# Fitting a nanobody to an acidic, aromatic helical surface

How does a binder grip a surface where carboxylates sit among aromatic rings? Charged groups give up water reluctantly and need polar partners, while rings offer broad faces for close packing. The site considered here, on a DUF4298 domain-containing protein from the Chryseobacterium group, presents both, mostly on helices.

Target sequence: MEIDLERITEMENALNQTDQLIKEMENLLKKWEENLPNYQKLYNYYYSEEWSKDFEAANENKFPVGFPHGVLSEDAAYNTLGDFRELSLRMLKIGVKGVE

Starting nanobody: QVQLQESGGGLVQAGSSLRLACAATGSTSSIGRLGWYRQAPGKQRGMVAIIKDYDSTNYADSVKGRFTISRDNAKNTVYLQMNSLKPEDTATYYCHAKERSRLLAGGEPDKYWGQGTQVTVSS

Predicted structure:
Amino acid sequence: MEIDLERITEMENALNQTDQLIKEMENLLKKWEENLPNYQKLYNYYYSEEWSKDFEAANENKFPVGFPHGVLSEDAAYNTLGDFRELSLRMLKIGVKGVE
Amino acid sequence: QVQLQESGGGLVQAGSSLRLACAATGSTSSIGRLGWYRQAPGKQRGMVAIIKDYDSTNYADSVKGRFTISRDNAKNTVYLQMNSLKPEDTATYYCHAKERSRLLAGGEPDKYWGQGTQVTVSS
Repeated sequence: MEIDLERITEMENALNQTDQLIKEMENLLKKWEENLPNYQKLYNYYYSEEWSKDFEAANENKFPVGFPHGVLSEDAAYNTLGDFRELSLRMLKIGVKGVE
Repeated sequence: QVQLQESGGGLVQAGSSLRLACAATGSTSSIGRLGWYRQAPGKQRGMVAIIKDYDSTNYADSVKGRFTISRDNAKNTVYLQMNSLKPEDTATYYCHAKERSRLLAGGEPDKYWGQGTQVTVSS
């Protein structure tokens, strides 16, 4: 018997783990890609004069009671945009390793 | 780690101008937003001006049209030009810096503050 069952078991486990991750990543990448227009809208808004005007209105309590405006807090838009970009850069770096 | 050092404060008469400077040192490449905050005695620290990428800026309503934030990326320095100063502008002014992403901080604080510089405007 020259069959290495431990090697085959290890490779079967690697196959199954990689297959599961491929399915999960495909679903998440689809959602990520579908969200790119929202990211771009938020980015353009945050770096516009309209965000500044709306930020001032929020500080002056000009919105109806209970109206959600967390996007006009000091950090929320900035944090979300920065984190989205950072993860995009990590995907690029990791993707290069996967095709080398 | 980023360190912030303010300068340019002082005692001036109403109507005068001052220019504050804040030099940033350390790991500054990860900083995506710079700004000035101020705190008067008995009041909370509040935003005065911030500068973001592409020189996008925001100002507190009380300083709009009188104060201008700018930066010199070659010197890692942010400035606050304060014109037509009023006694109500009297406060300790703090330089502020914020990381581009919370994910870069690795659990460390993602905001940095200077020690503050005093601006006193007499009538």

Residues are numbered sequentially along each chain, without an antibody numbering scheme. All structures and binding outcomes here are computational estimates, and none has been measured. Each design is compared with the parent, the best design up to that point.

## Design 1: D53P and E99P

The binder's Asp53, in CDR2, packs against target Tyr47, and Glu99, in CDR3, hydrogen-bonds through its backbone to target Tyr78. With proline at both positions, computed binding goes up, and this design becomes the parent.

Pro53 rests on Tyr78, and Pro99 keeps the backbone bond. Binder Ser56 gains contact with Tyr47, while binder Tyr54 loses its hydrogen bond to target Tyr43. Stiffer loops and less negative charge near an acidic surface could both help, though neither substitution is tested alone.

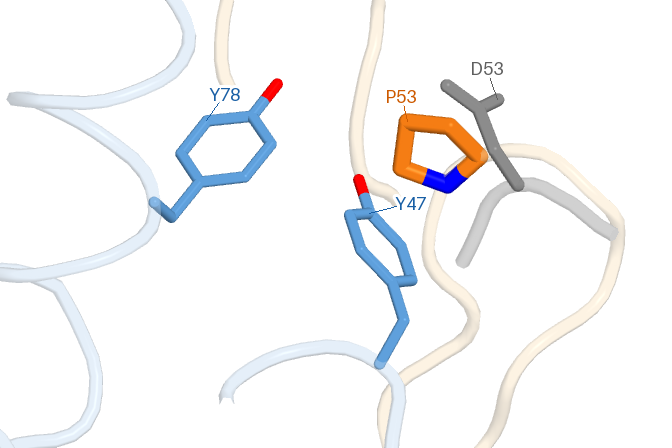
D53P beside target Tyr47 and Tyr78, with the old side chain gray, the new one orange and target residues blue. The close-ups each come from a single predicted structure, whose polar contacts are dashed; the text follows the consensus of the predictions, so the two can differ.

## Design 2: S56N

Ser56 in CDR2 lies against target Tyr47. Asparagine leaves computed binding about level, and the parent stays. It touches the same ring, so the longer polar side chain apparently adds little.

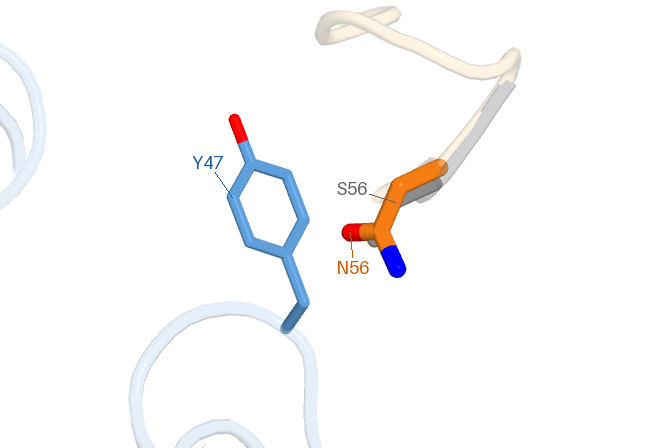
S56N next to target Tyr47.

## Design 3: G32R

Gly32 in CDR1 only grazes target Tyr78. Computed binding hardly moves with arginine, which is not kept. Arg32 lands near target Arg85, a like charge, and binder Arg33 loses its backbone bond to Tyr78. Even an acidic surface has basic spots where added positive charge may find no partner.

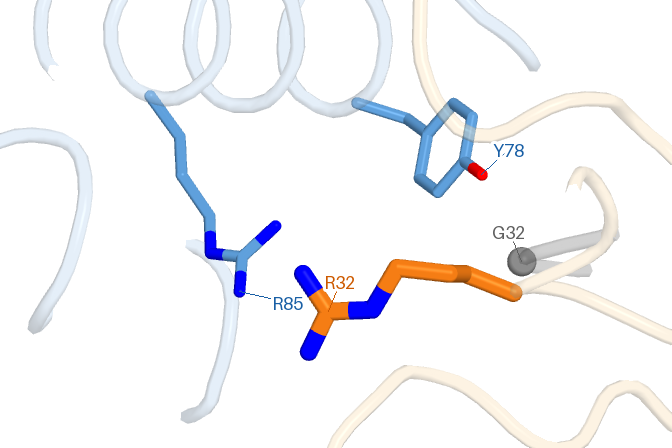
G32R with target Tyr78 and Arg85.

## Design 4: K52R and R102Y

Lys52 in CDR2 packs on target Tyr46 and hydrogen-bonds to its backbone. Arg102 in CDR3 lies against target Asn79 and Asp83, holding the latter by a salt bridge and a backbone hydrogen bond.

Computed binding goes down sharply, and both substitutions are dropped. No reliable bound arrangement emerges. Tyrosine cannot replace the salt bridge, and arginine may fit poorly at 52, but their effects cannot be separated.

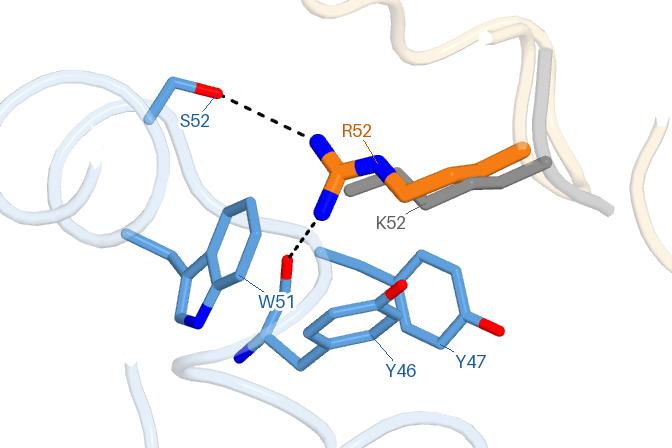
K52R among target Tyr46, Tyr47, Trp51 and Ser52.

## Design 5: P53E and S101G

Pro53 contacts target Tyr78, while Ser101 in CDR3 hydrogen-bonds to target Asp83 and touches Glu86. The pair sends computed binding far down, so the parent stands.

The model cannot place this binder with confidence. Glutamate restores a negative charge, glycine removes a hydroxyl, and both loosen their loops; any of these could contribute.

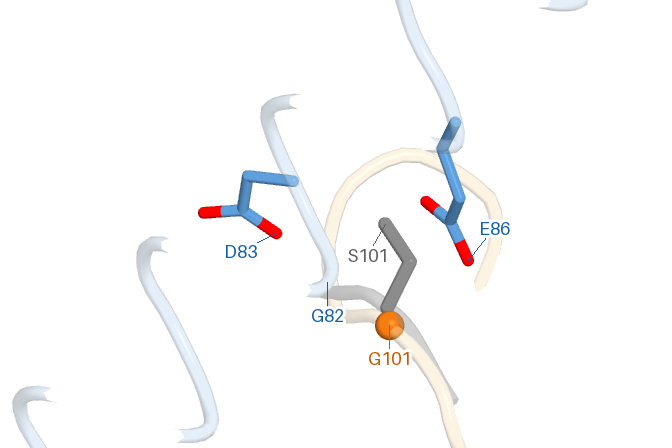
S101G near target Gly82, Asp83 and Glu86.

## Design 6: G32L, P53F and S101N

Gly32 and Pro53 both border target Tyr78, the glycine only lightly, and Ser101 bonds to target Asp83. Computed binding goes down steeply, and the design is set aside. Its docking is too uncertain to interpret. All three side chains grow, making crowding plausible without identifying the culprit.

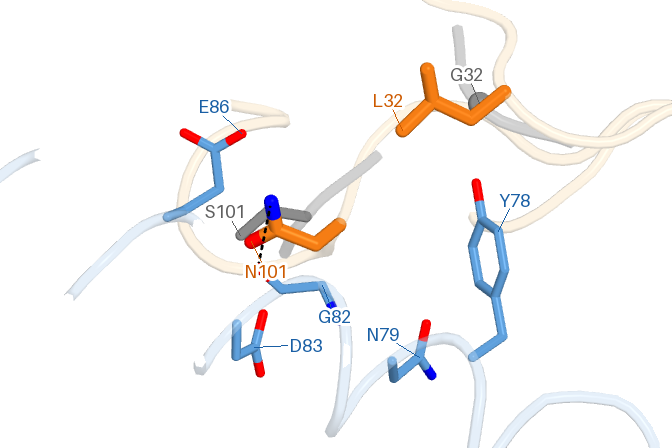
S101N and G32L with target Tyr78, Asn79, Asp83 and Glu86.

## Design 7: S56N, D110Y and K111G

Ser56 touches target Tyr47. In CDR3, Asp110 has no lasting target contact, and Lys111 forms salt bridges with target Glu74 and Asp75. Computed binding goes up, and all three substitutions pass into the new parent.

Asn56 now hydrogen-bonds to the backbone of Tyr47 as well as packing on it. Neither Tyr110 nor Gly111 steadily touches the target, and Pro53 loses contact with Tyr78. Since S56N alone was neutral, the gain probably involves the CDR3 changes, perhaps through loop shape. The contacts leave it largely unexplained.

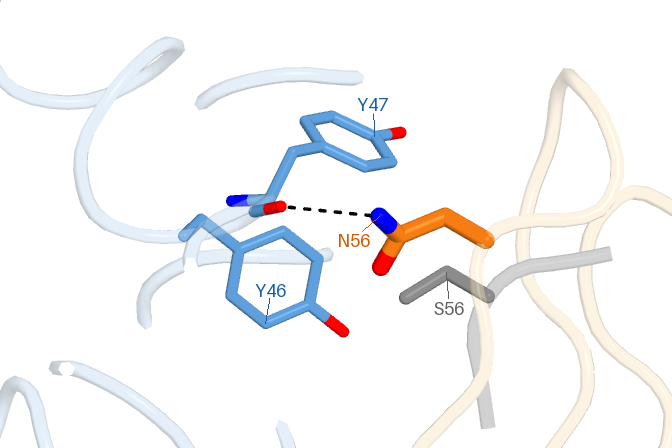
S56N beside target Tyr46 and Tyr47.

## Design 8: N58H

Asn58 in CDR2 hydrogen-bonds to target Ser52. With histidine, computed binding goes up, making this the parent.

His58 bonds to target Ser52 and Glu56 and packs against both, as well as Phe55. Elsewhere, binder Pro53 returns to Tyr78, binder Tyr54 meets Tyr47, and framework Met47 replaces binder Tyr37 against target Glu74. The ring probably helps by covering more of the helix than an amide can.

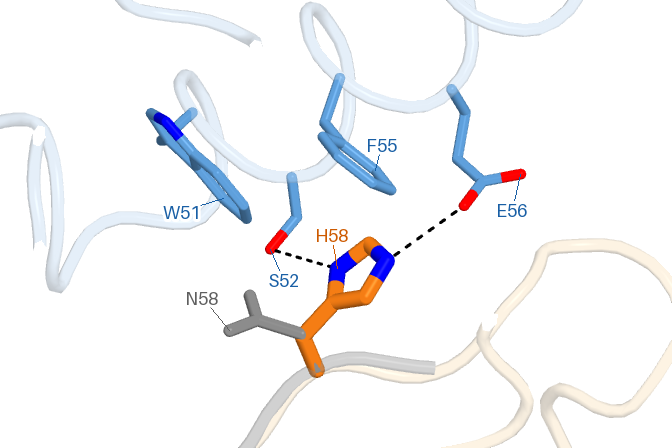
N58H facing target Trp51, Ser52, Phe55 and Glu56.

## Design 9: L103K

Leu103 in CDR3 packs against target Asp83, Glu86 and Leu87, with a backbone hydrogen bond to Arg90. Lysine makes computed binding go down and is discarded.

Lys103 keeps these contacts except Glu86, which pairs with binder Arg100, and it forms no salt bridge itself. Despite the surrounding acids, this spot seems to suit a nonpolar side chain, perhaps because Leu87 and the positive Arg90 are so close.

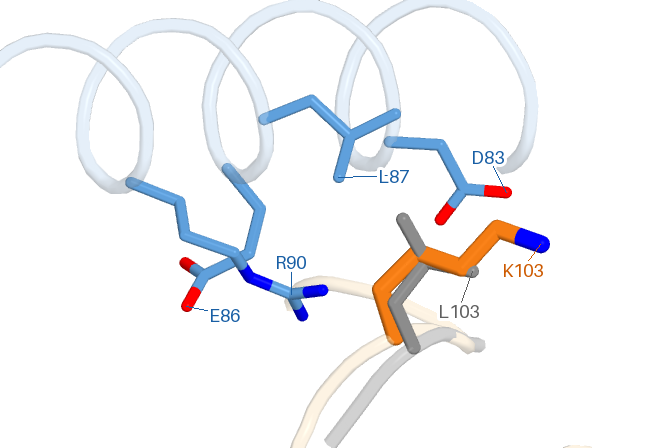
L103K among target Asp83, Glu86, Leu87 and Arg90.

## Design 10: H58F

His58 packs on target Ser52, Phe55 and Glu56, hydrogen-bonding to the serine and glutamate. Computed binding is essentially unchanged with phenylalanine, so histidine stays.

Phe58 gives up both hydrogen bonds and packs on target Trp51, Ser52 and Phe55. The tie suggests that a ring is the useful feature, with extra aromatic contact offsetting the lost bonds.

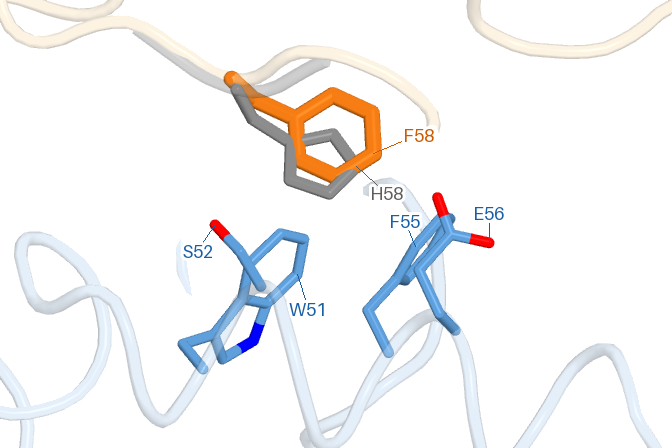
H58F against target Trp51, Ser52, Phe55 and Glu56.

## Design 11: R102K

Arg102 packs on target Asn79 and Asp83, with a salt bridge and backbone bond to Asp83. Computed binding goes down with lysine, and arginine is retained.

Lys102 makes the same kinds of contact, so these do not explain the loss. Arginine's flat guanidinium group may engage the carboxylate better than lysine's single amine.

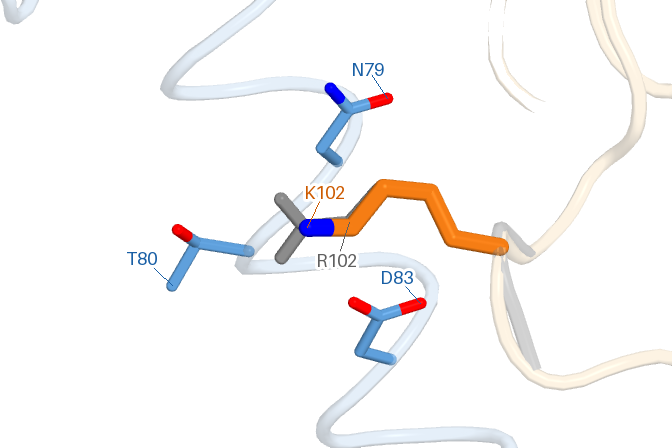
R102K near target Asn79, Thr80 and Asp83.

## Design 12: R33G and N56F

Arg33 in CDR1 forms a salt bridge with target Asp75, hydrogen-bonds to the backbone of Glu74, and meets Tyr78 through packing and a backbone bond. Asn56 packs on target Tyr47 and bonds to its backbone. Together, the substitutions take computed binding down, and neither is kept.

Gly33 retains only the backbone bond to Tyr78, and Phe56 only the packing. Losing arginine's network is the likelier cause, though it is not isolated.

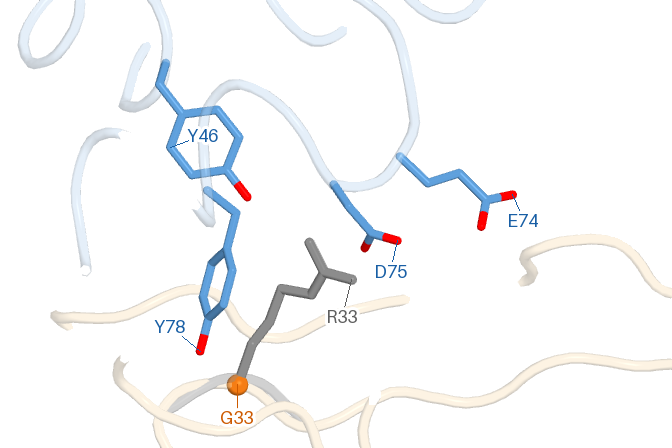
R33G with target Tyr46, Glu74, Asp75 and Tyr78.

## Design 13: Y59L

Tyr59 in CDR2 just brushes target Glu56. Leucine makes no appreciable difference to computed binding, and the parent remains. Its contact is equally faint, suggesting that this side chain lies outside the working interface.

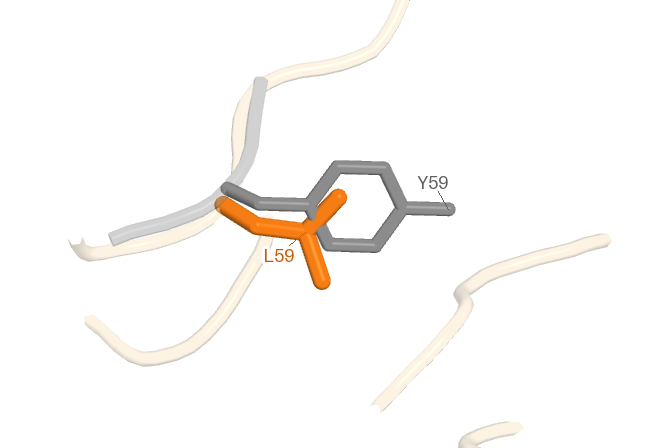
Y59L, with no target residue close enough to draw.

## Design 14: P53F and L103D

Pro53 packs against target Tyr47 and Tyr78, and Leu103 against target Asp83, Glu86 and Leu87. Computed binding goes a long way down, and the pair is rejected.

No dependable complex is predicted. Aspartate would put a negative charge beside two target acids, and phenylalanine may crowd the tyrosines; either could be responsible.

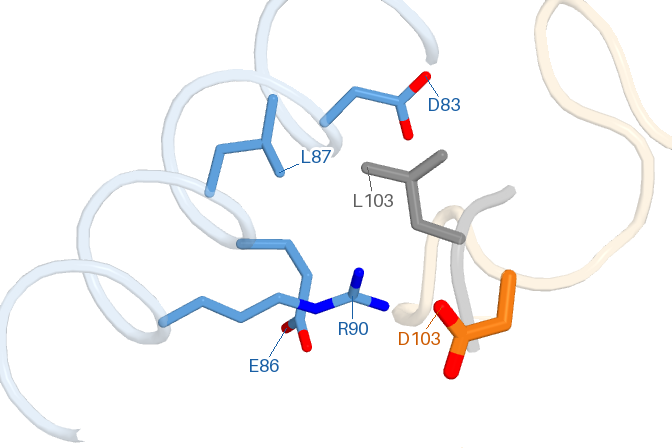
L103D laid onto the parent's pose, with target Asp83, Glu86, Leu87 and Arg90.

## Design 15: R33F and K98H

Arg33 and CDR3 Lys98 each form a salt bridge with target Asp75, and each packs on Tyr78 and bonds to it through the backbone. Arg33 also bonds to target Glu74, and Lys98 to Asn79. Computed binding goes down heavily, leaving the parent in place.

Both new rings touch Tyr78, and His98 still reaches Asp75 and Asn79. However, both salt bridges, both backbone bonds to Tyr78 and the bond from position 33 to Glu74 disappear. Packing apparently cannot replace this shared polar network.

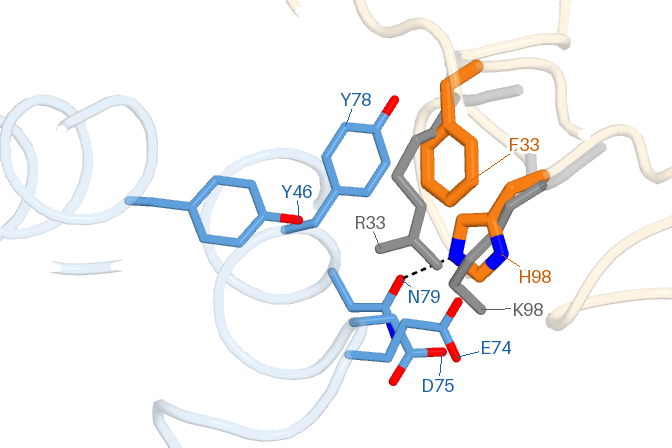
K98H and R33F around target Glu74, Asp75, Tyr78 and Asn79.

## Design 16: P53W

Pro53 touches both target Tyr47 and Tyr78. With tryptophan, computed binding goes down, so proline stays.

Trp53 contacts only Tyr47, and binder Tyr54 loses its own contact with that ring. A compact, rigid residue seems to fit better, consistent with the losses in both designs containing P53F.

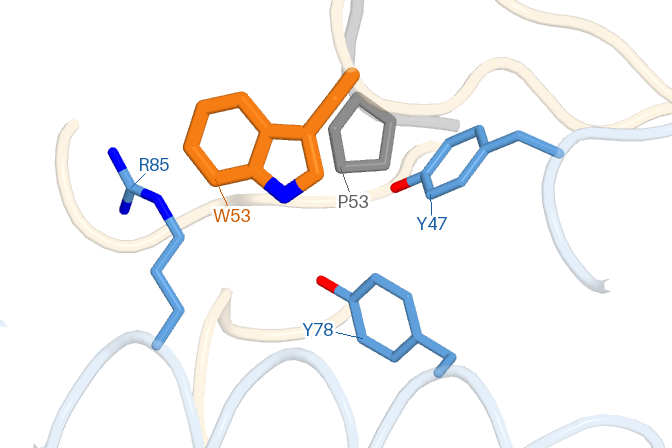
P53W with target Tyr47, Tyr78 and Arg85.

## Design 17: N56P

Asn56 packs on target Tyr47 and hydrogen-bonds to its backbone. Computed binding holds steady with proline, which is not adopted. Pro56 keeps the packing without the hydrogen bond, implying that the bond is dispensable.

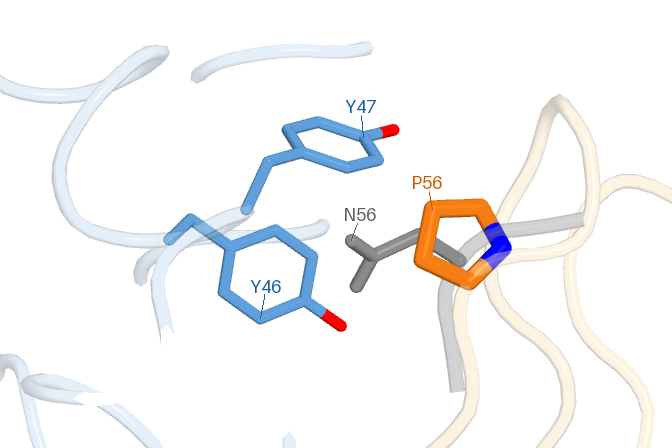
N56P beside target Tyr46 and Tyr47.

## The resulting nanobody

Design 8 is the best overall, carrying D53P, S56N, N58H, E99P, D110Y and K111G. Its computed binding is far above that of the starting nanobody, and its interface is predicted with moderate confidence.

Final sequence: QVQLQESGGGLVQAGSSLRLACAATGSTSSIGRLGWYRQAPGKQRGMVAIIKPYDNTHYADSVKGRFTISRDNAKNTVYLQMNSLKPEDTATYYCHAKPRSRLLAGGEPYGYWGQGTQVTVSS

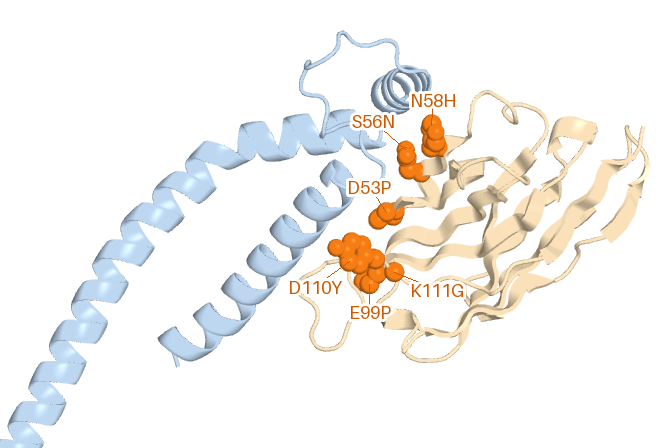
The final complex, with the target pale blue, the binder pale orange and side chains that differ from the start as orange spheres.

## What this target wants

The predictions favor positive charge in specific places. Binder Arg33 and Lys98 together hold target Asp75 and Tyr78, and at target Asp83, binder Arg102 does better than lysine. Beside it, the predictions favor leucine at 103, against target Leu87. Binder Ser101 and Lys52 are sensible to keep, although they are changed only alongside other residues.

On the aromatic side, the models favor compact proline at binder position 53, between target Tyr47 and Tyr78, and a histidine or phenylalanine ring at 58, against target Ser52 and Phe55. The best design also has proline at 99, whose backbone bonds to Tyr78. Binder positions 56 and 59 appear more tolerant.

The predictions argue against bulk at 53, charge at 103, and removing the basic pair at 33 and 98. They also give little reason to add positive charge simply because the target is acidic: arginine at 32 gains nothing, and the salt bridges of binder Lys111 can be given up in a design whose computed binding goes up.